# Fitting an antibody to diphthine synthase

How does an antibody grip a mostly helical surface where acidic and amide side chains crowd around a few hydrophobic ones? It has to cover the greasy patches without stranding the polar groups between them. The target here is diphthine synthase (DPH5) from Nitrososphaerota, possibly a single domain of it. Nothing was measured: every structure and outcome below is a computational prediction.

Target: MHFTESDAINVLTKCLDKPSDNSSKIKNISVQMIEKYVPMVRKALEDIRPLYNDSKEFQEVFENAELYINDAENFLKQGKDETAVLSIGYADGLVDALRIAKGIDPKM

Starting antibody Fv: VH: QVQLQQPGAELVKPGASVKLSCKASGYNFTRHSMNWVKQRPGQGLEWIGNIRTPLLLPNYNEKFKRKATLTVDTSSSTAYMQLSSLTSDDSAVYYCVRFSYSGYSLGYWGQGTLVTVSA VL: DIVMTQAAPSVSVTPGESVSISCRSSKSLVTSSGTIYLYWFLQRPGQSPQLLIYRVSNRYSGVPDRFSGSGSGTAFTLRISRVEAEDVGVYYCLQISFYPYTFGAGTKLELK

Co-folded model of the target and the binder:
Amino acid sequence: MHFTESDAINVLTKCLDKPSDNSSKIKNISVQMIEKYVPMVRKALEDIRPLYNDSKEFQEVFENAELYINDAENFLKQGKDETAVLSIGYADGLVDALRIAKGIDPKM
Amino acid sequence: QVQLQQPGAELVKPGASVKLSCKASGYNFTRHSMNWVKQRPGQGLEWIGNIRTPLLLPNYNEKFKRKATLTVDTSSSTAYMQLSSLTSDDSAVYYCVRFSYSGYSLGYWGQGTLVTVSA
Amino acid sequence: DIVMTQAAPSVSVTPGESVSISCRSSKSLVTSSGTIYLYWFLQRPGQSPQLLIYRVSNRYSGVPDRFSGSGSGTAFTLRISRVEAEDVGVYYCLQISFYPYTFGAGTKLELK
């Protein structure tokens, strides 16, 4: 099960298209996505980390990914579901970029 | 290299607002968060909040939620903090800070802006 | 909010000797990744704080090896060996594991 770039774009689009008409649906999507994707993104980040062997060039990318993963968890606890979804989507994008840089397909 | 430039001082009247600036240089501003910290004279440090780039996601310490408003202008690499309804309790040095989460992401403090609210 | 407690408001040390500064958190600082974001800063008189130690035990670039950090969970220590005059100032611990980020009240290092 993968949270794709398309999934992140779809959630962002819904948030930007005046979610007042569908606010409860957006909240359900956000919670569902966070519960499913935070552990997956964190695992993917940790799985790719050894391939970079603590490269100084990429340490800021790993730090940003970890920061946004942690933020997603904290924003959800604060009830900031849309911000949590944005945070995990950004982190997933960084992990995908790290996988692509090593010749690994992020999600087929 | 990395620099966080803040004005040295601001003298303001009670009840007014002030907008503090923090101009960043020497790194990609759009990939790092900016934190703000308060230090009253002779006292410790308090975290006010941060704003993360590139998503521009502000987060506030609840204590400062109604006092401070954090914004950024990415085109000028400048972070701002507006303090409203100033009282003597707001007299302090205010730092902008980029915290380091690893040894490769350097941590930097601005020199601070001394805000004096004349009573 | 996580309360960071530095029990000693000040410590006095003879130059050349060693000192330890303690910091405790009101709850565990271990994040879901297992990382502990506990930091130590030095603020010399009239200056902004400077980073000494990040993530419990890692010395920041340019910090002398006479500074070391240790700890786990809720209890943390900054150790300074062979204290020099330039080490005078206020030492703060900071946690950024969980929002809101919180500082200890500081421990002033003075020379005898």
């Amino acid at each position: 099960m993968h949270f794709t770039e398309s999934d992140a774009i779809n959630v962002l689009t819904k948030c930007l298209d005046k979610p007042s008409d569908n606010s409860s649906k957006i909240k359900n999507i956000s919670v569902q996505m966070i519960e499913k994707y935070v552990p997956m993104v964190r695992k993917a980040l940790e799985d790719i980390r050894p391939l970079y062997n603590d490269s100084k060039e990429f340490q800021e990318v790993f730090e940003n990914a970890e920061l946004y993963i942690n933020d997603a968890e904290n924003f959800l606890k604060q009830g900031k579901d849309e911000t949590a979804v944005l945070s995990i989507g950004y982190a997933d994008g960084l992990v995908d970029a790290l996988r692509i840089a090593k010749g690994i397909d992020p999600k087929m | 290299q990395v620099q966080l430039q803040q004005p040295g001082a601001e003298l303001v009247k009670p009840g007014a607002s002030v907008k503090l600036s923090c101009k960043a240089s020497g790194y990609n501003f759009t990939r790092h968060s900016m934190n703000w910290v308060k230090q009253r004279p002779g006292q410790g440090l308090e975290w006010i909040g941060n704003i993360r780039t590139p998503l521009l996601l502000p987060n506030y310490n609840e204590k400062f939620k109604r006092k401070a408003t954090l914004t950024v202008d990415t085109s000028s690499s400048t972070a701002y903090m507006q303090l409203s309804s100033l009282t003597s309790d707001d007299s302090a040095v205010y730092y902008c800070v980029r915290f380091s989460y690893s040894g490769y992401s350097l941590g930097y403090w601005g020199q601070g802006t001394l805000v004096t609210v004349s009573a | 909010d996580i309360v960071m407690t530095q029990a000693a408001p000040s410590v006095s040390v003879t130059p050349g000797e060693s000192v330890s500064i303690s910091c405790r958190s009101s709850k565990s600082l271990v994040t879901s990744s297992g990382t502990i974001y506990l930091y130590w800063f030095l603020q010399r008189p009239g200056q902004s704080p400077q980073l000494l130690i990040y993530r419990v035990s890692n010395r920041y670039s340019g910090v002398p090896d006479r500074f070391s950090g240790s700890g786990s969970g809720t209890a943390f220590t900054l150790r300074i060996s062979r204290v020099e005059a330039e080490d005078v100032g206020v030492y703060y611990c900071l946690q950024i594991s969980f929002y809101p980020y919180t500082f200890g009240a500081g421990t002033k290092l003075e020379l005898k």

H: and L: mark the antibody's heavy and light chains, each numbered sequentially; unprefixed residues are the target's. Each mutant is built on the best design so far and compared with it.

## L:Y99->W

L:Y99, in CDR-L3, hydrogen-bonds to D71 and lies against D71 and N74. What does a larger ring do?

Result: The mutant ranks about level and is not kept. Tryptophan loses the hydrogen bond but reaches F75 and Q78, so the two effects may cancel.

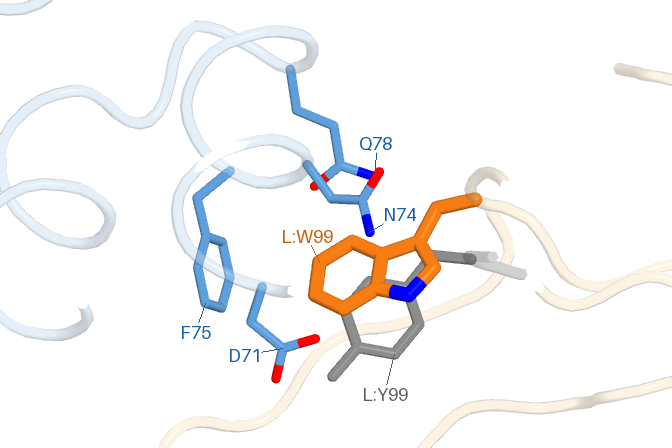
L:Y99->W beside D71, N74, F75 and Q78, with the old side chain gray, the new one orange and target residues blue. These views use one predicted model apiece and draw its polar contacts as dashes; the description keeps to bonds found in a majority of the models.

## H:L57->Y and H:N59->R

In CDR-H2, H:L57 touches T83 and H:N59 touches F75. How do bulkier replacements fare?

Result: Computed binding goes down sharply, and both changes are dropped. No reliable pose emerges; crowding by either side chain is possible.

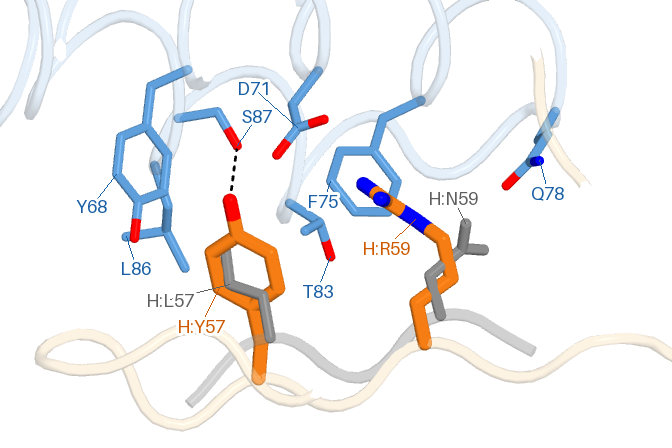
H:L57->Y and H:N59->R near F75, Q78 and T83.

## H:Y101->F and L:Y99->P

H:Y101, in CDR-H3, rests on L67, while L:Y99 bonds to D71. What follows from phenylalanine and proline here?

Result: The pair is expected to hurt and is discarded. The placement becomes uncertain. Proline removes an aromatic contact and constrains the backbone, making it a suspect, but it is not tested alone.

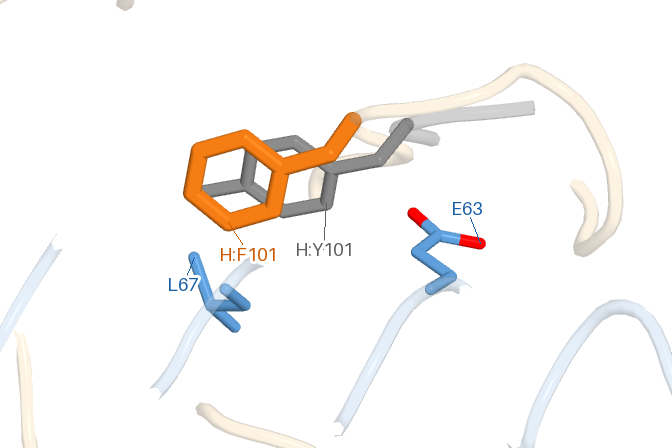
H:Y101->F near E63 and L67, with the mutant laid onto the earlier pose.

## H:Y101->I and H:G103->Y

H:Y101 contacts L67, and H:G103 has no lasting target contact. What if the loop carries its ring at 103 instead?

Result: Predicted affinity is much higher, and this becomes the best design so far. H:I101 touches both E63 and L67, and CDR-H2 gains contacts with Y68 and L86. H:Y103 finds no steady partner. Isoleucine may fit better, or replacing glycine may stiffen the loop; neither change can claim sole credit.

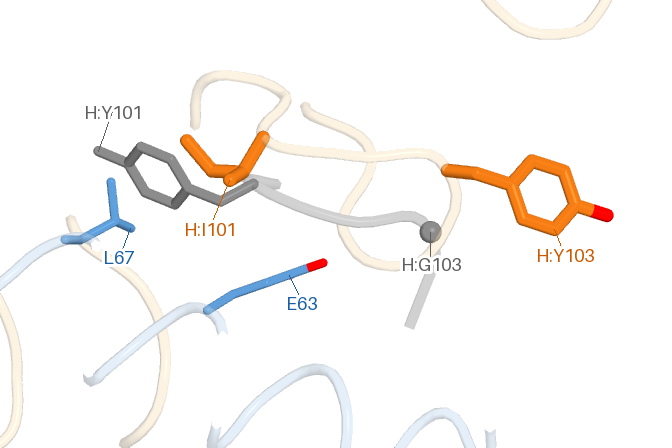
H:Y101->I and H:G103->Y with E63 and L67.

## H:L55->A and H:N59->W

H:L55 lies against Y68 and Y90, with a backbone hydrogen bond to Y68, and H:N59 meets F75. Can one shrink while the other grows?

Result: The mutant ranks far lower and is set aside. Its pose is too uncertain to interpret, though lost hydrophobic cover or added bulk could be responsible.

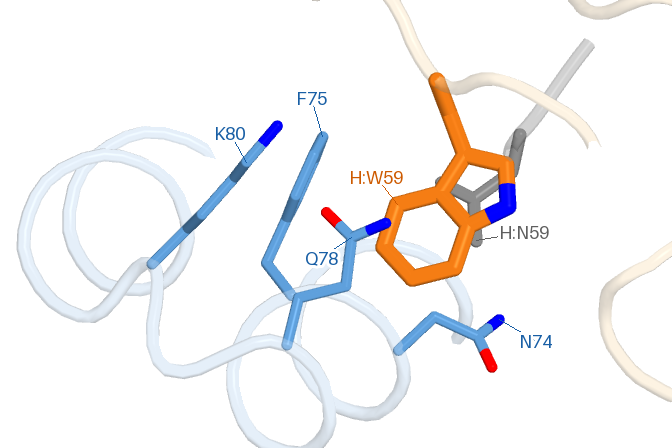
H:N59->W near N74, F75, Q78 and K80.

## L:S32->L

L:S32, in CDR-L1, hydrogen-bonds to E73. What happens when it turns hydrophobic?

Result: The modelled interface improves, and the change is carried forward. Leucine nestles against E35, V38 and E73, with a backbone hydrogen bond to E73. It probably buries V38 and the glutamates' carbon stems, which serine is too short to cover. Elsewhere, CDR-H1 gains contacts with E60 and N64, while CDR-H2 loses its recent gains.

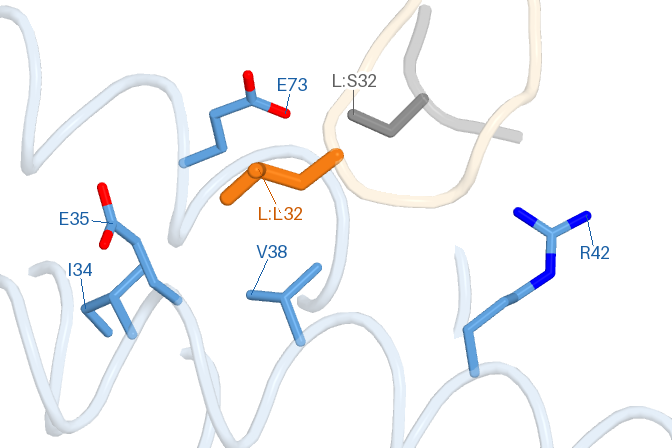
L:S32->L among I34, E35, V38, R42 and E73.

## H:I101->Y and L:F98->Y

H:I101 touches E66 and L67 and has a backbone hydrogen bond with E63. L:F98 lies along E73, N74 and K77. How do two tyrosines compare?

Result: Computed binding falls steeply, so neither stays. H:Y101 does bond to N70 and L:Y98 to E73, but position 98 loses N74 and H:H32 loses E60. The new bonds may not repay the cost of stripping water from two hydroxyls.

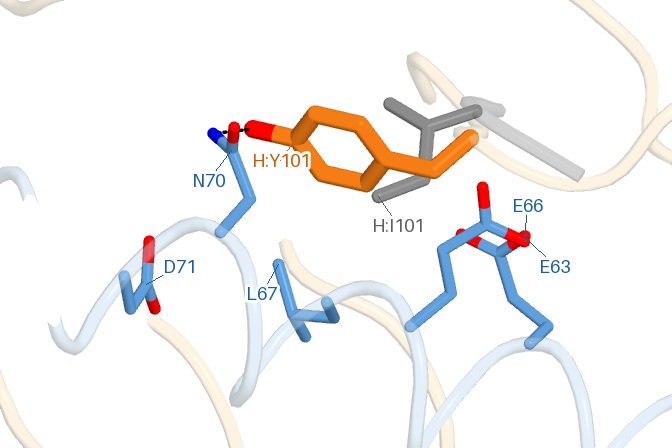
H:I101->Y near E63, E66, L67 and N70.

## H:L56->F

H:L56 only grazes Y68. Does an aromatic ring make a difference?

Result: Predicted affinity is essentially unchanged, and leucine stays. Phenylalanine makes no steady contact, suggesting a peripheral position. H:Y104 picks up D54, while hydrogen bonds to E60, N64 and Y68 disappear.

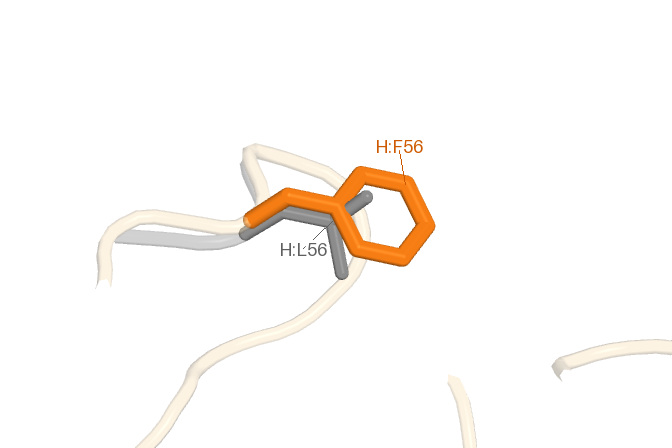
H:L56->F, with no target residue close enough to draw.

## H:L55->N and L:S33->K

H:L55 now covers Y68, L86 and Y90, and L:S33 sits against R42. What do an amide and a positive charge do?

Result: This combination is expected to hurt badly and is rejected. With no dependable pose, the cause is open: asparagine suits a hydrophobic patch poorly, and lysine could repel R42.

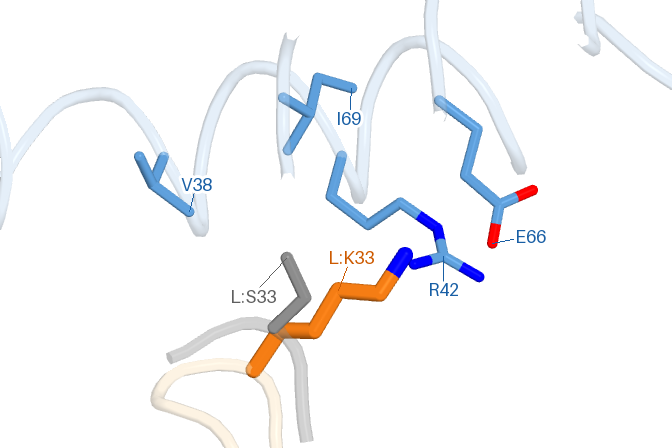
L:S33->K near V38, R42, E66 and I69, with the mutant laid onto the earlier pose.

## H:I101->F

H:I101 sits by E63, E66 and L67. How does a ring without a hydroxyl fare?

Result: The ranking barely moves, so isoleucine remains. Phenylalanine keeps those contacts and adds N70, while L:Y37 and L:I96 lose theirs with N70. Ring size alone therefore seems unlikely to explain the two-tyrosine mutant's decline.

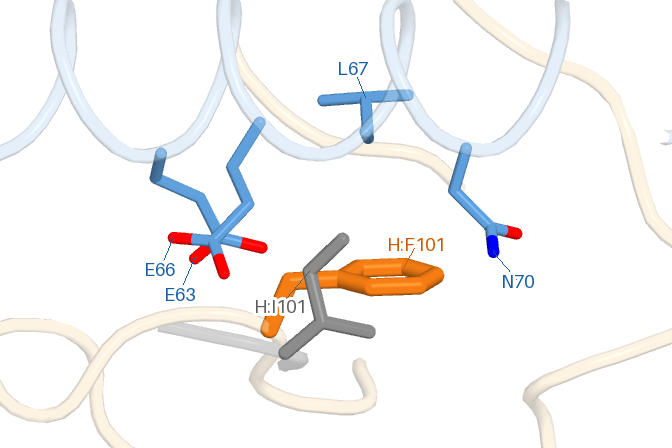
H:I101->F beside E63, E66, L67 and N70.

## H:R52->P and H:L55->M

H:R52 forms a salt bridge with D71 and leans on L67 and Y68. H:L55 covers Y68, L86 and Y90. What do proline and methionine bring?

Result: The modelled interface deteriorates severely, and the pair is dropped. Proline only brushes L67 and Y68, and methionine retains just Y68. H:R31 gains a salt bridge with E60, but other contacts with E60 and N64 go. Losing the D71 bridge plausibly contributes, though the changes are not separated.

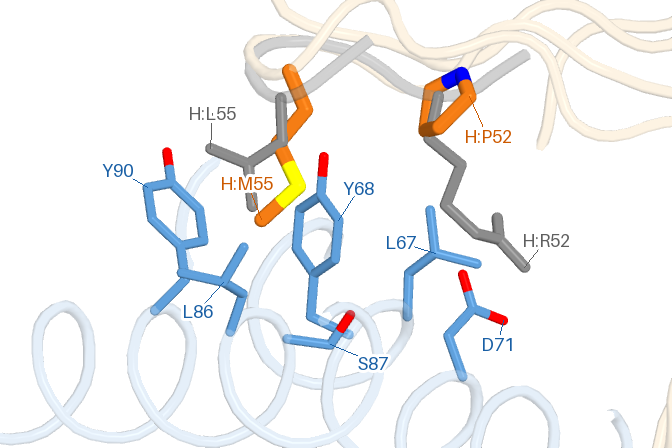
H:R52->P and H:L55->M near L67, Y68, D71, L86 and Y90.

## L:I36->T and L:Y99->W

L:I36 has no persistent target contact, while L:Y99 touches and hydrogen-bonds to D71 and N74. How does tryptophan do in this company?

Result: Computed binding goes up, and both changes join the best design so far. L:W99 gives up the D71 bond but spans D71, N74, F75 and Q78. L:T36 still has no steady contact. H:R31 bridges to E60 and H:I101 reaches N70, while contacts with N64 and L86 lapse. Tryptophan alone was neutral earlier, so the gain may depend on threonine or on the changes kept since.

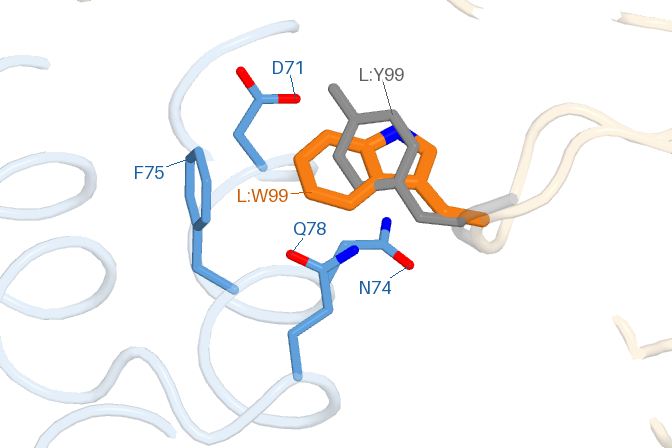
L:Y99->W against D71, N74, F75 and Q78.

## H:N28->T and H:Y104->T

H:N28, in CDR-H1, just skims E60, and H:Y104 rests on Q59. What does threonine do at both?

Result: The mutant ranks much the same and is not adopted. H:T28 hydrogen-bonds to E60 and H:T104 keeps Q59. Losing the H:R31 salt bridge and some Y68 contacts may offset the new bonds.

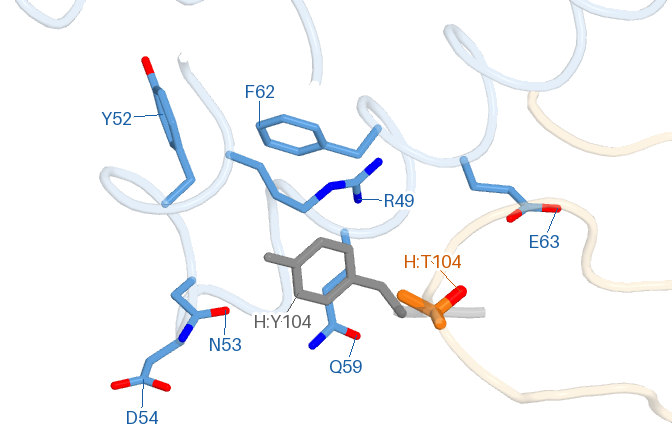
H:Y104->T near R49, D54, Q59 and E63.

## H:G107->D

H:G107, in CDR-H3, makes no regular contact with the target. What is the effect of aspartate?

Result: Predicted affinity is far lower, so glycine stays. No trustworthy pose is found, and contacts offer no explanation. The loop may need glycine's flexibility or lack room for a charged side chain.

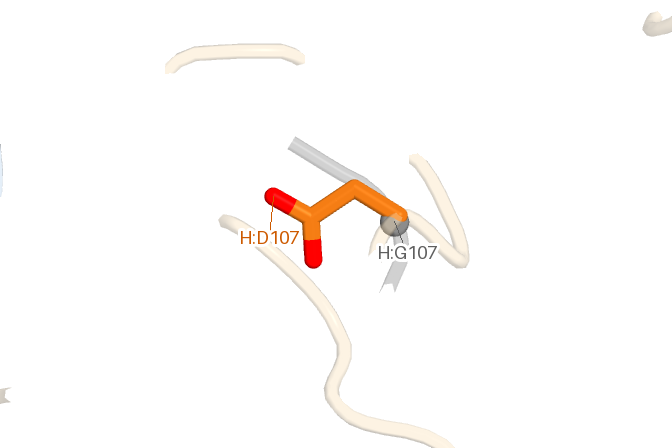
H:G107->D laid onto the earlier pose, with no target residue close enough to draw.

## L:L32->G

L:L32 lies against E35, V38 and E73. What happens without its side chain?

Result: Computed binding drops heavily, and leucine is retained. The pose becomes uncertain. Together with the serine comparison, this suggests that hydrophobic cover matters here, although glycine may also loosen the loop.

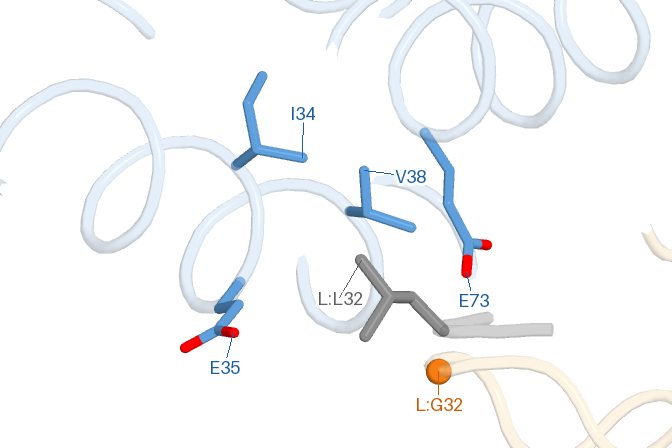
L:L32->G near I34, E35, V38 and E73, with the mutant laid onto the earlier pose.

## H:N28->T

H:N28 makes only glancing contact with E60. What does threonine do by itself?

Result: Predicted affinity holds steady, and the change is left out. Hydrogen bonds to E60 form again, but perhaps merely replace bonds to water.

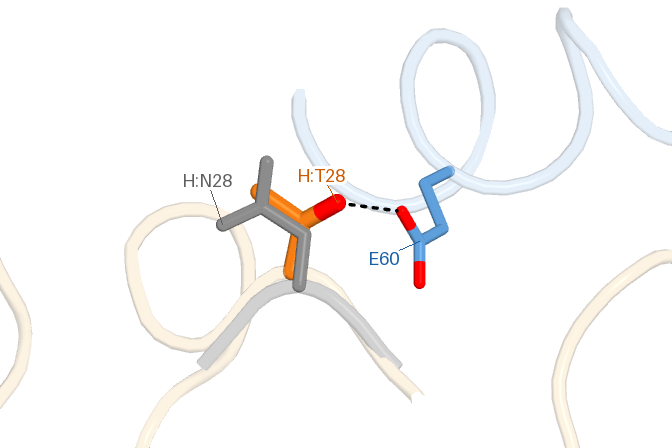
H:N28->T beside E60.

## H:Y104->T

H:Y104 leans on Q59. How does threonine fare alone here?

Result: The mutant ranks about even, so tyrosine stays. Threonine still touches Q59, suggesting the ring is dispensable. The H:R31 salt bridge and the H:T53 backbone bond with Y68 vanish at no evident cost.

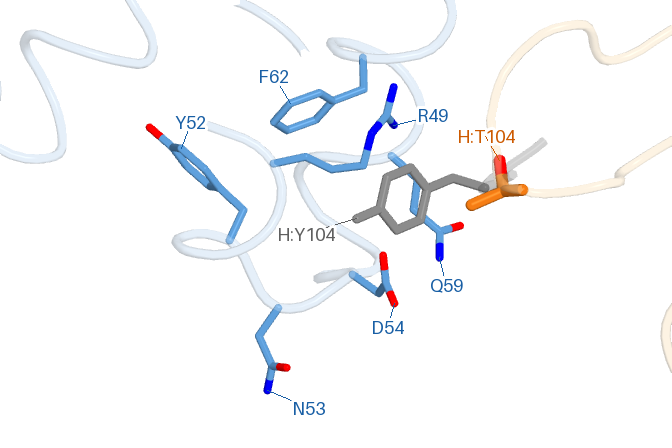
H:Y104->T near R49, D54, Q59 and F62.

## The final design

The best design overall carries H:Y101->I, H:G103->Y, L:S32->L, L:I36->T and L:Y99->W. It ranks far higher than the start, and its interface is predicted with confidence.

Final Fv: VH: QVQLQQPGAELVKPGASVKLSCKASGYNFTRHSMNWVKQRPGQGLEWIGNIRTPLLLPNYNEKFKRKATLTVDTSSSTAYMQLSSLTSDDSAVYYCVRFSISYYSLGYWGQGTLVTVSA VL: DIVMTQAAPSVSVTPGESVSISCRSSKSLVTLSGTTYLYWFLQRPGQSPQLLIYRVSNRYSGVPDRFSGSGSGTAFTLRISRVEAEDVGVYYCLQISFWPYTFGAGTKLELK

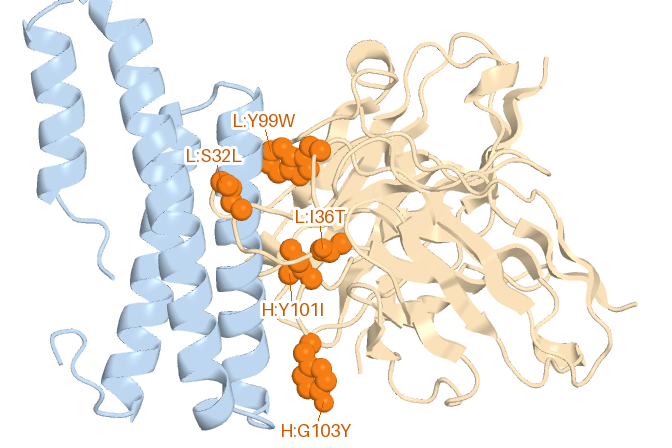
The final complex, with the target pale blue, the binder pale orange and side chains that differ from the start as orange spheres.

## What this target wants

The predictions favor hydrophobic side chains set within a polar network. The clearest case is leucine at L:32, covering E35, V38 and E73. H:101 accepts isoleucine or phenylalanine over E66 and L67, and L:99 takes tyrosine or tryptophan beside D71 and N74. H:Y103 and L:T36 accompany gains without steady contacts of their own.

The models also favor keeping H:R52 paired with D71, H:L55 on Y68 and L:F98 along E73 and K77, though these were only altered in pairs. Small polar residues at L:33 and L:35 bond to R42, and L:R55 pairs with E66. H:28, H:56 and H:104 appear tolerant.

The predictions argue against glycine at L:32 and aspartate at H:107. Less certainly, they disfavor bulk at H:59, proline at H:52 or L:99, and lysine beside R42. Extra hydrogen bonds alone are no assurance of higher predicted affinity.